The starting design is an antibody Fv modeled against a DUF2188 domain-containing protein from Devosia. It rests mainly on two loops, with CDR-H3 reaching across target loops and the adjoining helix, and CDR-L2 lying along a largely helical surface.

Target sequence: MTTQDQAFYSSENGDQWLLVGRGTEHAKVRHQPNASSGGQVRDVALKDFLSREQNTPQGVALRHLMDDEAEEPRSGRP

Starting design: VH: QVQLVESGGGVVQPGRSLRLSCAASGFTFSNYYMHWVRQAPGKGLEWVAIIYYDGSKKYYADSVKGRFTISRDNSKNTLHLQMNSLRAEDTAIYYCARQVHFDEDGRYLAYIDVWGQGTTVTVSS VL: QSVLTQPPSVSEAPRQRVTISCSGSSSNSGDLPINWYQQFPGKAPKLLIYYDDVRRSGVSDRFSGSKSGTSASLAISGLQSEDEAYYYCAASDSNGNSYVFGGGTKLTVL

The two are predicted to dock like this:
């Protein structure tokens, strides 16, 4: 597995936010709307997401995740 | 709890050697890049060295290059700094520090998030 | 191999706002995120702000970071005597081969 995605927040309506491409040159935050909503998946650079959304529920969840050592390793991490 | 505990500091004469150790606990040590950072009495923070999570690459500040060697033993969760040819200006508190980072399309998004308590090295005749 | 320049000291009255600047060469500070650390005497540094403006969980919202061009700033509002400390900006280079600290700024609350 060359990348591992982590869903770090799900809204009440089923939208998900994931940290994709962790451990690669392409780490991004993915907003994956609830499929029934008709919205499109959108990827945003990690730093841009944090700068703009750090105080939103999904932003708070991501900061908490990053503070809790949830970063996936390139190898050997459970 | 995430913890870094340094040891091995002491008082030595110029030209001698010391080996510092840092014991890591509460996290998967082999997943993280690690640093040594020092602070001379009454002075600011000075970066000393970095080592990659697997030990494959090591980089040093110019002030210590050729004299200091950073190393790690991932089976024992320890980080080390071998300090040779010590000088008076190496007198400082030495901190073990953990890095978090992401690579993002050519942007290296890194910061130090956890620090040890430090160990004191005094180089005097 | 960035150089980060901070004022040696700043001071301000309680409950007021202070800013601490951090500047580098245009090629370095323009592309590289700036992190901010607080250090009390006799203690290890503590991360406050990373990636220019992201507050670490548990850090008071009185602390904020910003960056414009080659200059970064840490702002502290509602100053309290407990904010007296040294503050350092820092950055990694673009390749992850080095890390650099600014010279540090002593904050005095008058």
């Amino acid at each position: 597995m060359t990348t591992q995605d982590q869903a770090f927040y799900s809204s009440e309506n089923g939208d998900q936010w994931l940290l994709v491409g962790r451990g690669t040159e392409h780490a991004k935050v993915r907003h994956q709307p609830n499929a029934s909503s008709g919205g499109q998946v959108r990827d945003v650079a990690l730093k841009d997401f944090l700068s703009r959304e750090q105080n939103t529920p999904q932003g708070v969840a991501l900061r908490h995740l990053m503070d809790d050592e949830a970063e996936e390793p390139r190898s050997g991490r459970p | 709890q995430v913890q870094l505990v340094e040891s091995g500091g002491g008082v030595v004469q110029p030209g001698r050697s010391l080996r510092l150790s840092c014991a890591a606990s509460g996290f998967t040590f082999s997943n993280y890049y690690m640093h040594w950072v020092r602070q001379a009495p009454g002075k600011g923070l000075e970066w000393v060295a970095i080592i990659y999570y697997d030990g494959s690459k090591k980089y040093y500040a110019d002030s210590v290059k050729g004299r200091f060697t950073i190393s790690r033993d991932n089976s024992k969760n320890t980080l080390h700094l071998q300090m040779n040819s010590l000088r008076a200006e190496d007198t400082a508190i030495y901190y073990c520090a953990r890095q978090v980072h992401f690579d993002e399309d050519g942007r290296y998004l890194a910061y130090i998030d956890v620090w040890g308590q430090g160990t004191t090295v005094t180089v005097s005749s | 191999q960035s150089v980060l320049t901070q004022p040696p000291s700043v001071s301000e009255a309680p409950r007021q706002r202070v800013t601490i600047s951090c500047s580098g060469s245009s090629s370095n500070s323009g592309d590289l995120p700036i992190n901010w650390y607080q250090q009390f005497p006799g203690k290890a540094p503590k991360l406050l702000i990373y990636y220019d403006d992201v507050r670490r969980s548990g850090v008071s919202d009185r602390f904020s970071g910003s960056k414009s061009g080659t200059s970064a700033s840490l702002a502290i509002s509602g100053l309290q005597s407990e904010d007296e400390a040294y503050y350092y900006c820092a950055a990694s280079d673009s390749n992850g081969n080095s890390y650099v600290f600014g010279g540090g700024t002593k904050l005095t609350v008058l």

All structures and effects on binding are computed estimates, untested by experiment. Numbering is sequential along each chain, and binder residues are marked VH or VL.

VH F102 sits against target A27, L46 and M66, while VH E104 hydrogen-bonds to the backbone of target L46. VL D52 and R56 form salt bridges with target K47 and D67, respectively. This design is the first reference, the best so far, on which candidates are built and judged.

Given VH F27K, T28Q and E104Y, the model expects greatly diminished binding. No reliable pose emerges. Of the replaced residues, only VH E104 has substantial contacts, with target A45 and L46, making its loss the likeliest cause.

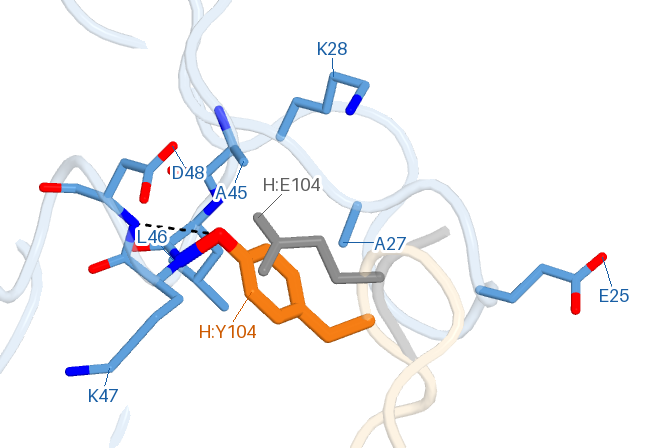
VH E104Y is shown near target A45, L46 and K47, with the old side chain gray, the new one orange and target residues blue. Only one of the repeated predictions is pictured each time, with dashes for its possible hydrogen bonds; the text goes by what most predictions agree on, which may be fewer bonds.

For VH F27S, Y33L and F102Y, we expect binding far weaker than the reference's. The complex cannot be placed confidently. The hydroxyl added to VH F102 may be poorly suited to nonpolar target A27, L46 and M66.

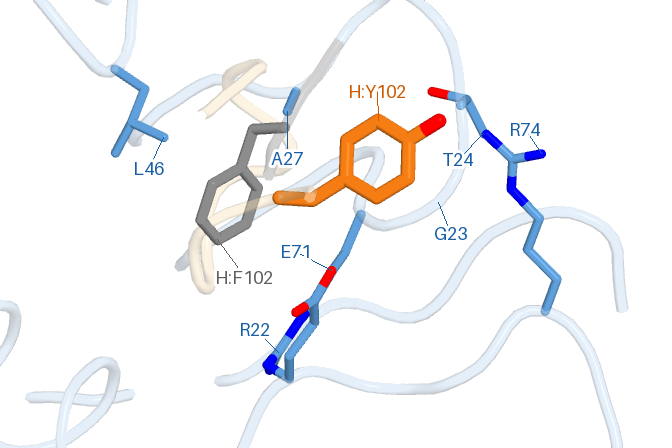
VH F102Y is overlaid on the reference pose near target R22, A27 and L46.

Following VH T28F and E104I with VL Y51L, predicted binding falls sharply. The pose is uncertain. Isoleucine cannot make the side-chain hydrogen bond of VH E104, and leucine may cover target K47 and L50 less well than VL Y51.

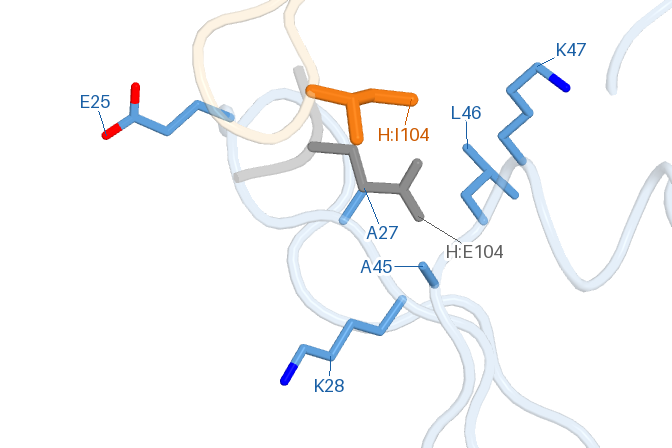
VH E104I is shown beside target A45, L46 and K47.

Given VH N31W, D103Y and E104Y, the model expects much poorer binding. It finds no dependable pose. Bulky aromatics replace polar residues that meet target P73, E25 and L46, so crowding and lost hydrogen bonding are both plausible.

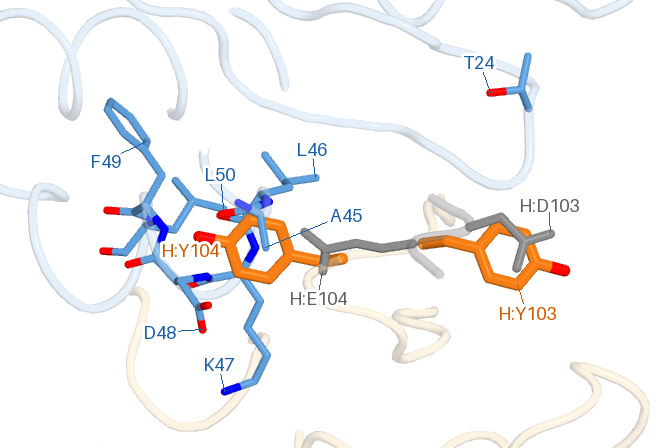
VH D103Y and E104Y are overlaid on the reference pose near target T24, A45 and L46.

For VH E104D, L109E and Y111L, we expect far weaker binding. The placement is unresolved. Aspartate keeps the charge of VH E104 but may not reach the target backbone, while the other changes reduce nonpolar surface beside target K47 and M66.

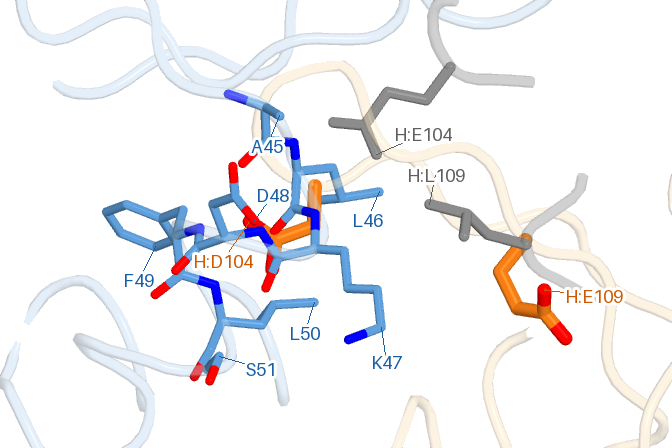
VH E104D and L109E are superimposed on the reference pose near target L46, K47 and D48.

Following VH H101G and D103G with VL V54I, the candidate is predicted to bind much more weakly. No convincing pose results. Two glycines may loosen CDR-H3, or isoleucine may fit poorly where VL V54 meets target L50 and R63.

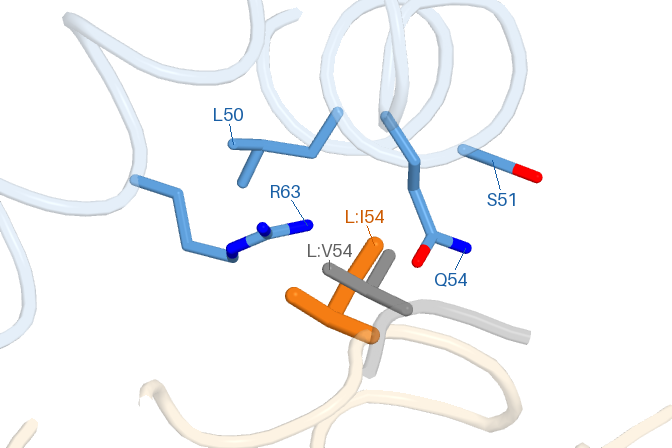
VL V54I is shown beside target L50 and R63.

Given VH R98H and E104D with VL S57E, expected binding is greatly diminished. The model settles on no pose. Besides shortening VH E104, this candidate puts a possibly repulsive acid where VL S57 hydrogen-bonds to target D67.

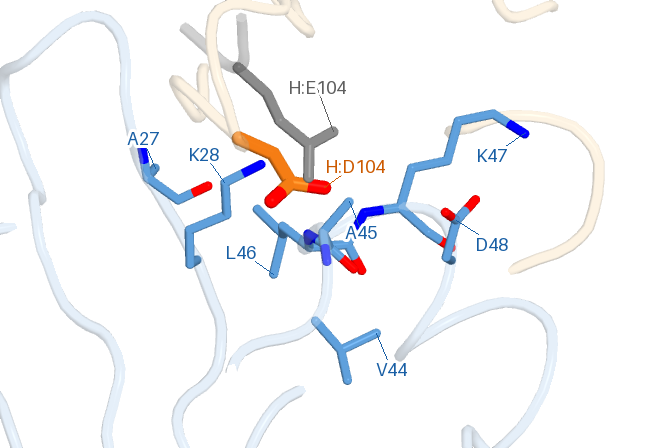
VH E104D is overlaid on the reference pose near target A45, L46 and K47.

For VH Y53D with VL Y51F and S57V, we expect binding stronger than the reference's. VL F51 keeps its contacts with target K47 and L50 and adds M66. VL V57 gives up serine's side-chain hydrogen bond to target D67, retains the backbone one, and now also lies against target R63 and H64. This broader packing may outweigh the lost contact between VH Y53 and target R74. All three changes enter the reference.

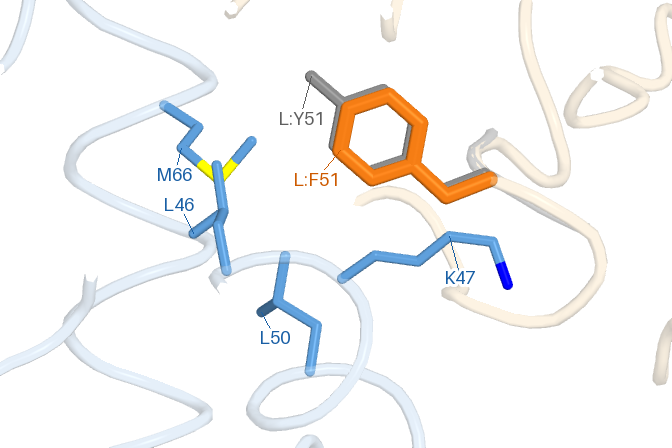
VL Y51F is shown among target L46, K47, L50 and M66.

Following VH Y52W with VL F51Y and V57S, predicted binding is much weaker. There is no trustworthy pose. The VL reversions remove the side chains that reach target M66, R63 and H64. Yet the starting design docks without them, so VH Y52W may contribute, although the tyrosine it replaces has no steady target contact.

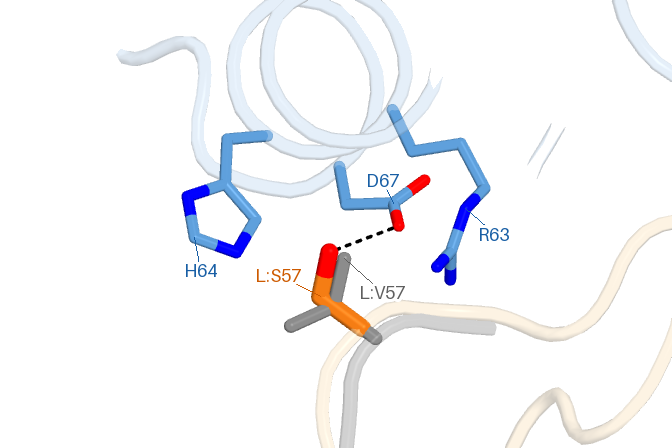
VL V57S is shown beside target R63, H64 and D67.

Given VH T28Q, D105E and L109E, the model expects diminished binding. In the reference, VH D105 hydrogen-bonds to target E25 and H26 and pairs with K28, whereas the longer glutamate only grazes that loop. VH E109 still meets target K47, but VH E104 loses its bonds to the backbone of target L46 and K47. These polar contacts appear to need precise geometry as well as charge.

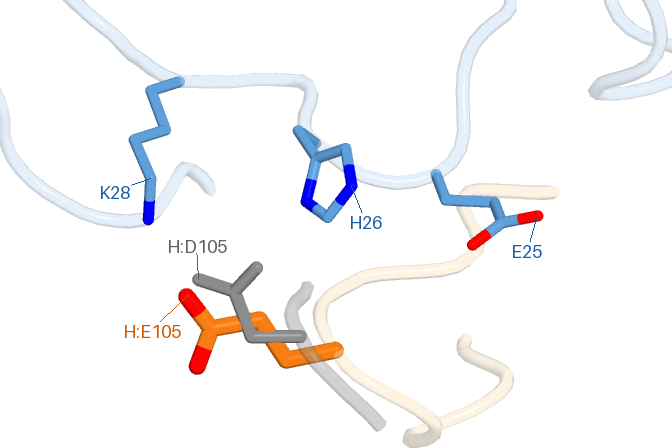
VH D105E is shown beside target E25, H26 and K28.

For VH D103V and R107G with VL Y50F, we expect stronger binding. VH V103 keeps its contacts with target E25 and A27, reaches G76 and adds a backbone-to-backbone hydrogen bond with H26. Removing an acid beside target E25 may help. VL F50 preserves the contact with target M66. The gain comes despite losses, including the salt bridge from VH R107 to target D48 and the backbone bond from VL V57 to target D67. This candidate becomes the reference.

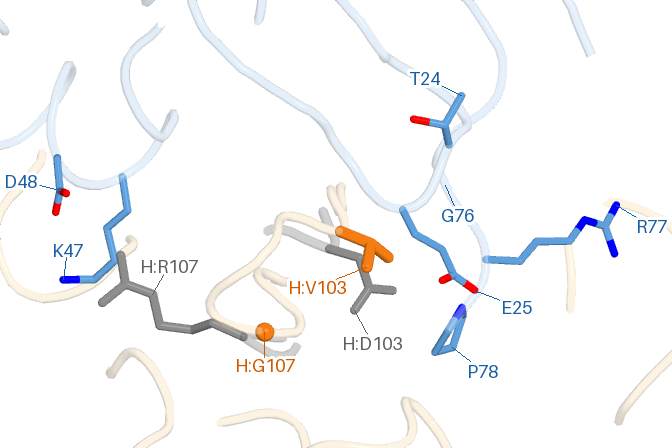
VH D103V and R107G are shown with target E25, K47, D48 and G76.

Following VH S30I and H101I with VL D53S, modeled binding weakens. VL S53 keeps the backbone bond to target Q54 but no longer engages target S51. VH I101 loses hydrogen bonds to target S75 and G76, and VH V103 loses its bond to target H26. New packing against target H26 and L46 apparently does not compensate.

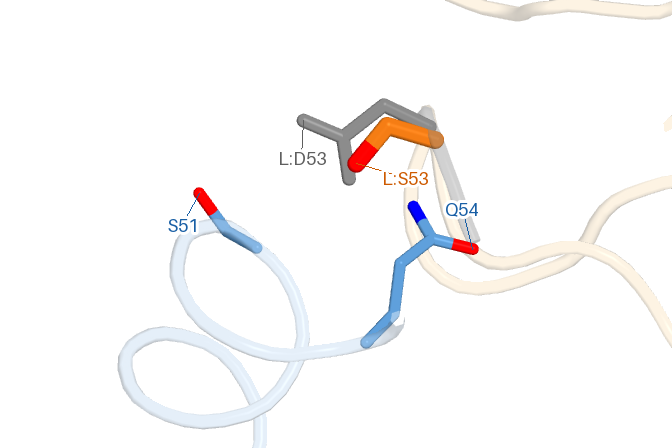
VL D53S is shown beside target S51 and Q54.

Given VH S56R with VL P33Q and N95S, the model expects reduced binding. VL Q33 meets target K47 as proline does, and the other two sites have little or no contact. VH E104 loses its bond to the backbone of target K47, an indirect effect that may explain the decline.

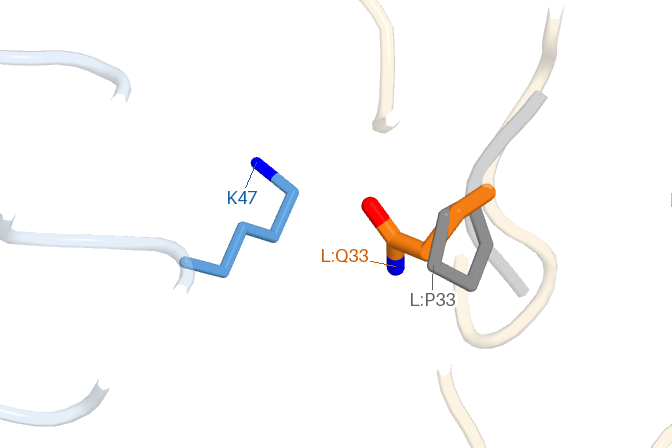
VL P33Q is shown beside target K47.

For VH F27N, N31R and Y32N, we expect binding stronger than the reference's. Both aromatics only brush target E69, and neither asparagine makes a lasting contact. VH N31 rests against target R74, whereas arginine merely skims target M1. These contacts do not explain the gain. All three changes are carried forward.

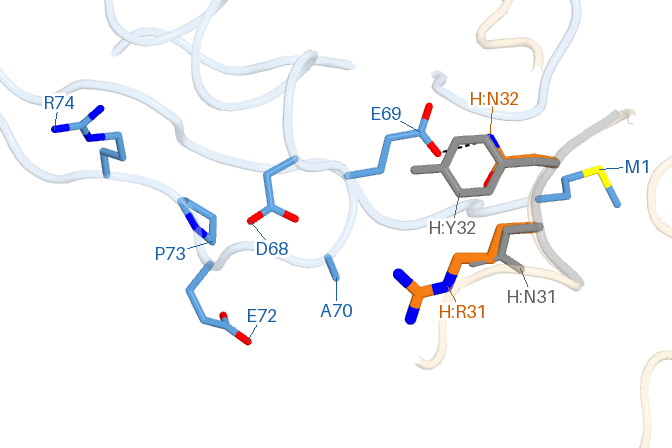
VH N31R and Y32N are shown with target M1, E69 and R74.

Following VH V100K, F102Y and E104W, predicted binding is far weaker. The pose shifts, and although VH K100 gains bonds to the backbone of target M66 and D67, VH Y102 trades target L19, R22 and A27 for P73. VH W104 loses glutamate's bonds to target L46 and K47. Disturbing both CDR-H3 anchors probably outweighs the new contacts.

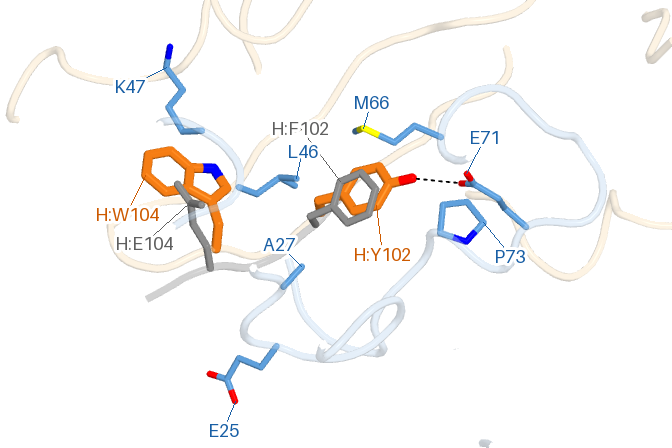
VH F102Y and E104W are shown with target A27, L46, K47 and M66.

Given VH D53I and L109P with VL R56K, the model expects greatly diminished binding. VL K56 preserves the salt bridge to target D67, and VH D53 has little contact to lose. However, VH P109 leaves target K47, the pose moves, and VH V103 loses its backbone bonds to target H26 and A27. Proline may distort CDR-H3.

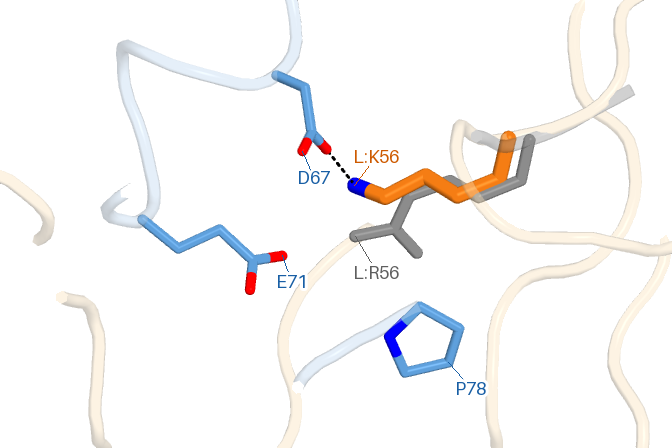
VL R56K is shown with target D67, E71 and P78.

The best design overall carries VH F27N, N31R, Y32N, Y53D, D103V and R107G with VL Y50F, Y51F and S57V. Its interface is modeled confidently, and its predicted binding is far better than the starting design's.

Final design: VH: QVQLVESGGGVVQPGRSLRLSCAASGNTFSRNYMHWVRQAPGKGLEWVAIIYDDGSKKYYADSVKGRFTISRDNSKNTLHLQMNSLRAEDTAIYYCARQVHFVEDGGYLAYIDVWGQGTTVTVSS VL: QSVLTQPPSVSEAPRQRVTISCSGSSSNSGDLPINWYQQFPGKAPKLLIFFDDVRRVGVSDRFSGSKSGTSASLAISGLQSEDEAYYYCAASDSNGNSYVFGGGTKLTVL

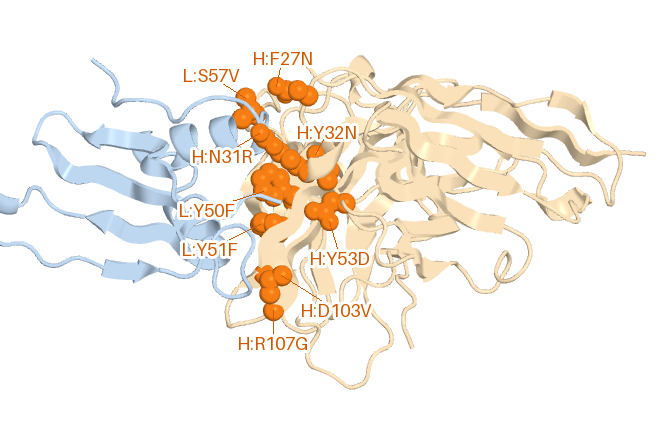
The final complex is shown with the target pale blue, the binder pale orange and side chains that differ from the start as orange spheres.

The predictions favor an interface carried by CDR-H3 and CDR-L2, although the changes come in groups, so individual preferences remain inferences. In CDR-H3, they favor phenylalanine at VH 102 against target L19, R22, A27, L46 and M66, and glutamate at VH 104 to reach the backbone of target L46 and K47. Valine suits VH 103, whose backbone pairs with target H26 and A27. A short acid at VH 105 meets target H26, while VH L109 and Y111 cover target K47 and M66.

In and beside CDR-L2, the predictions favor phenylalanines at VL 50 and 51 and valines at VL 54 and 57 against the target helices. They also favor keeping VL D52, D53, R55 and R56 as polar partners for target K47, S51, N55 and D67, respectively. The aromatics at VH 27 and 32 and the salt bridge from VH 107 appear dispensable. Replacing VH E104, even with aspartate, adding a hydroxyl to VH F102, lengthening VH D105, and putting an acid or proline at VH 109 all accompany weaker predicted binding and are best avoided.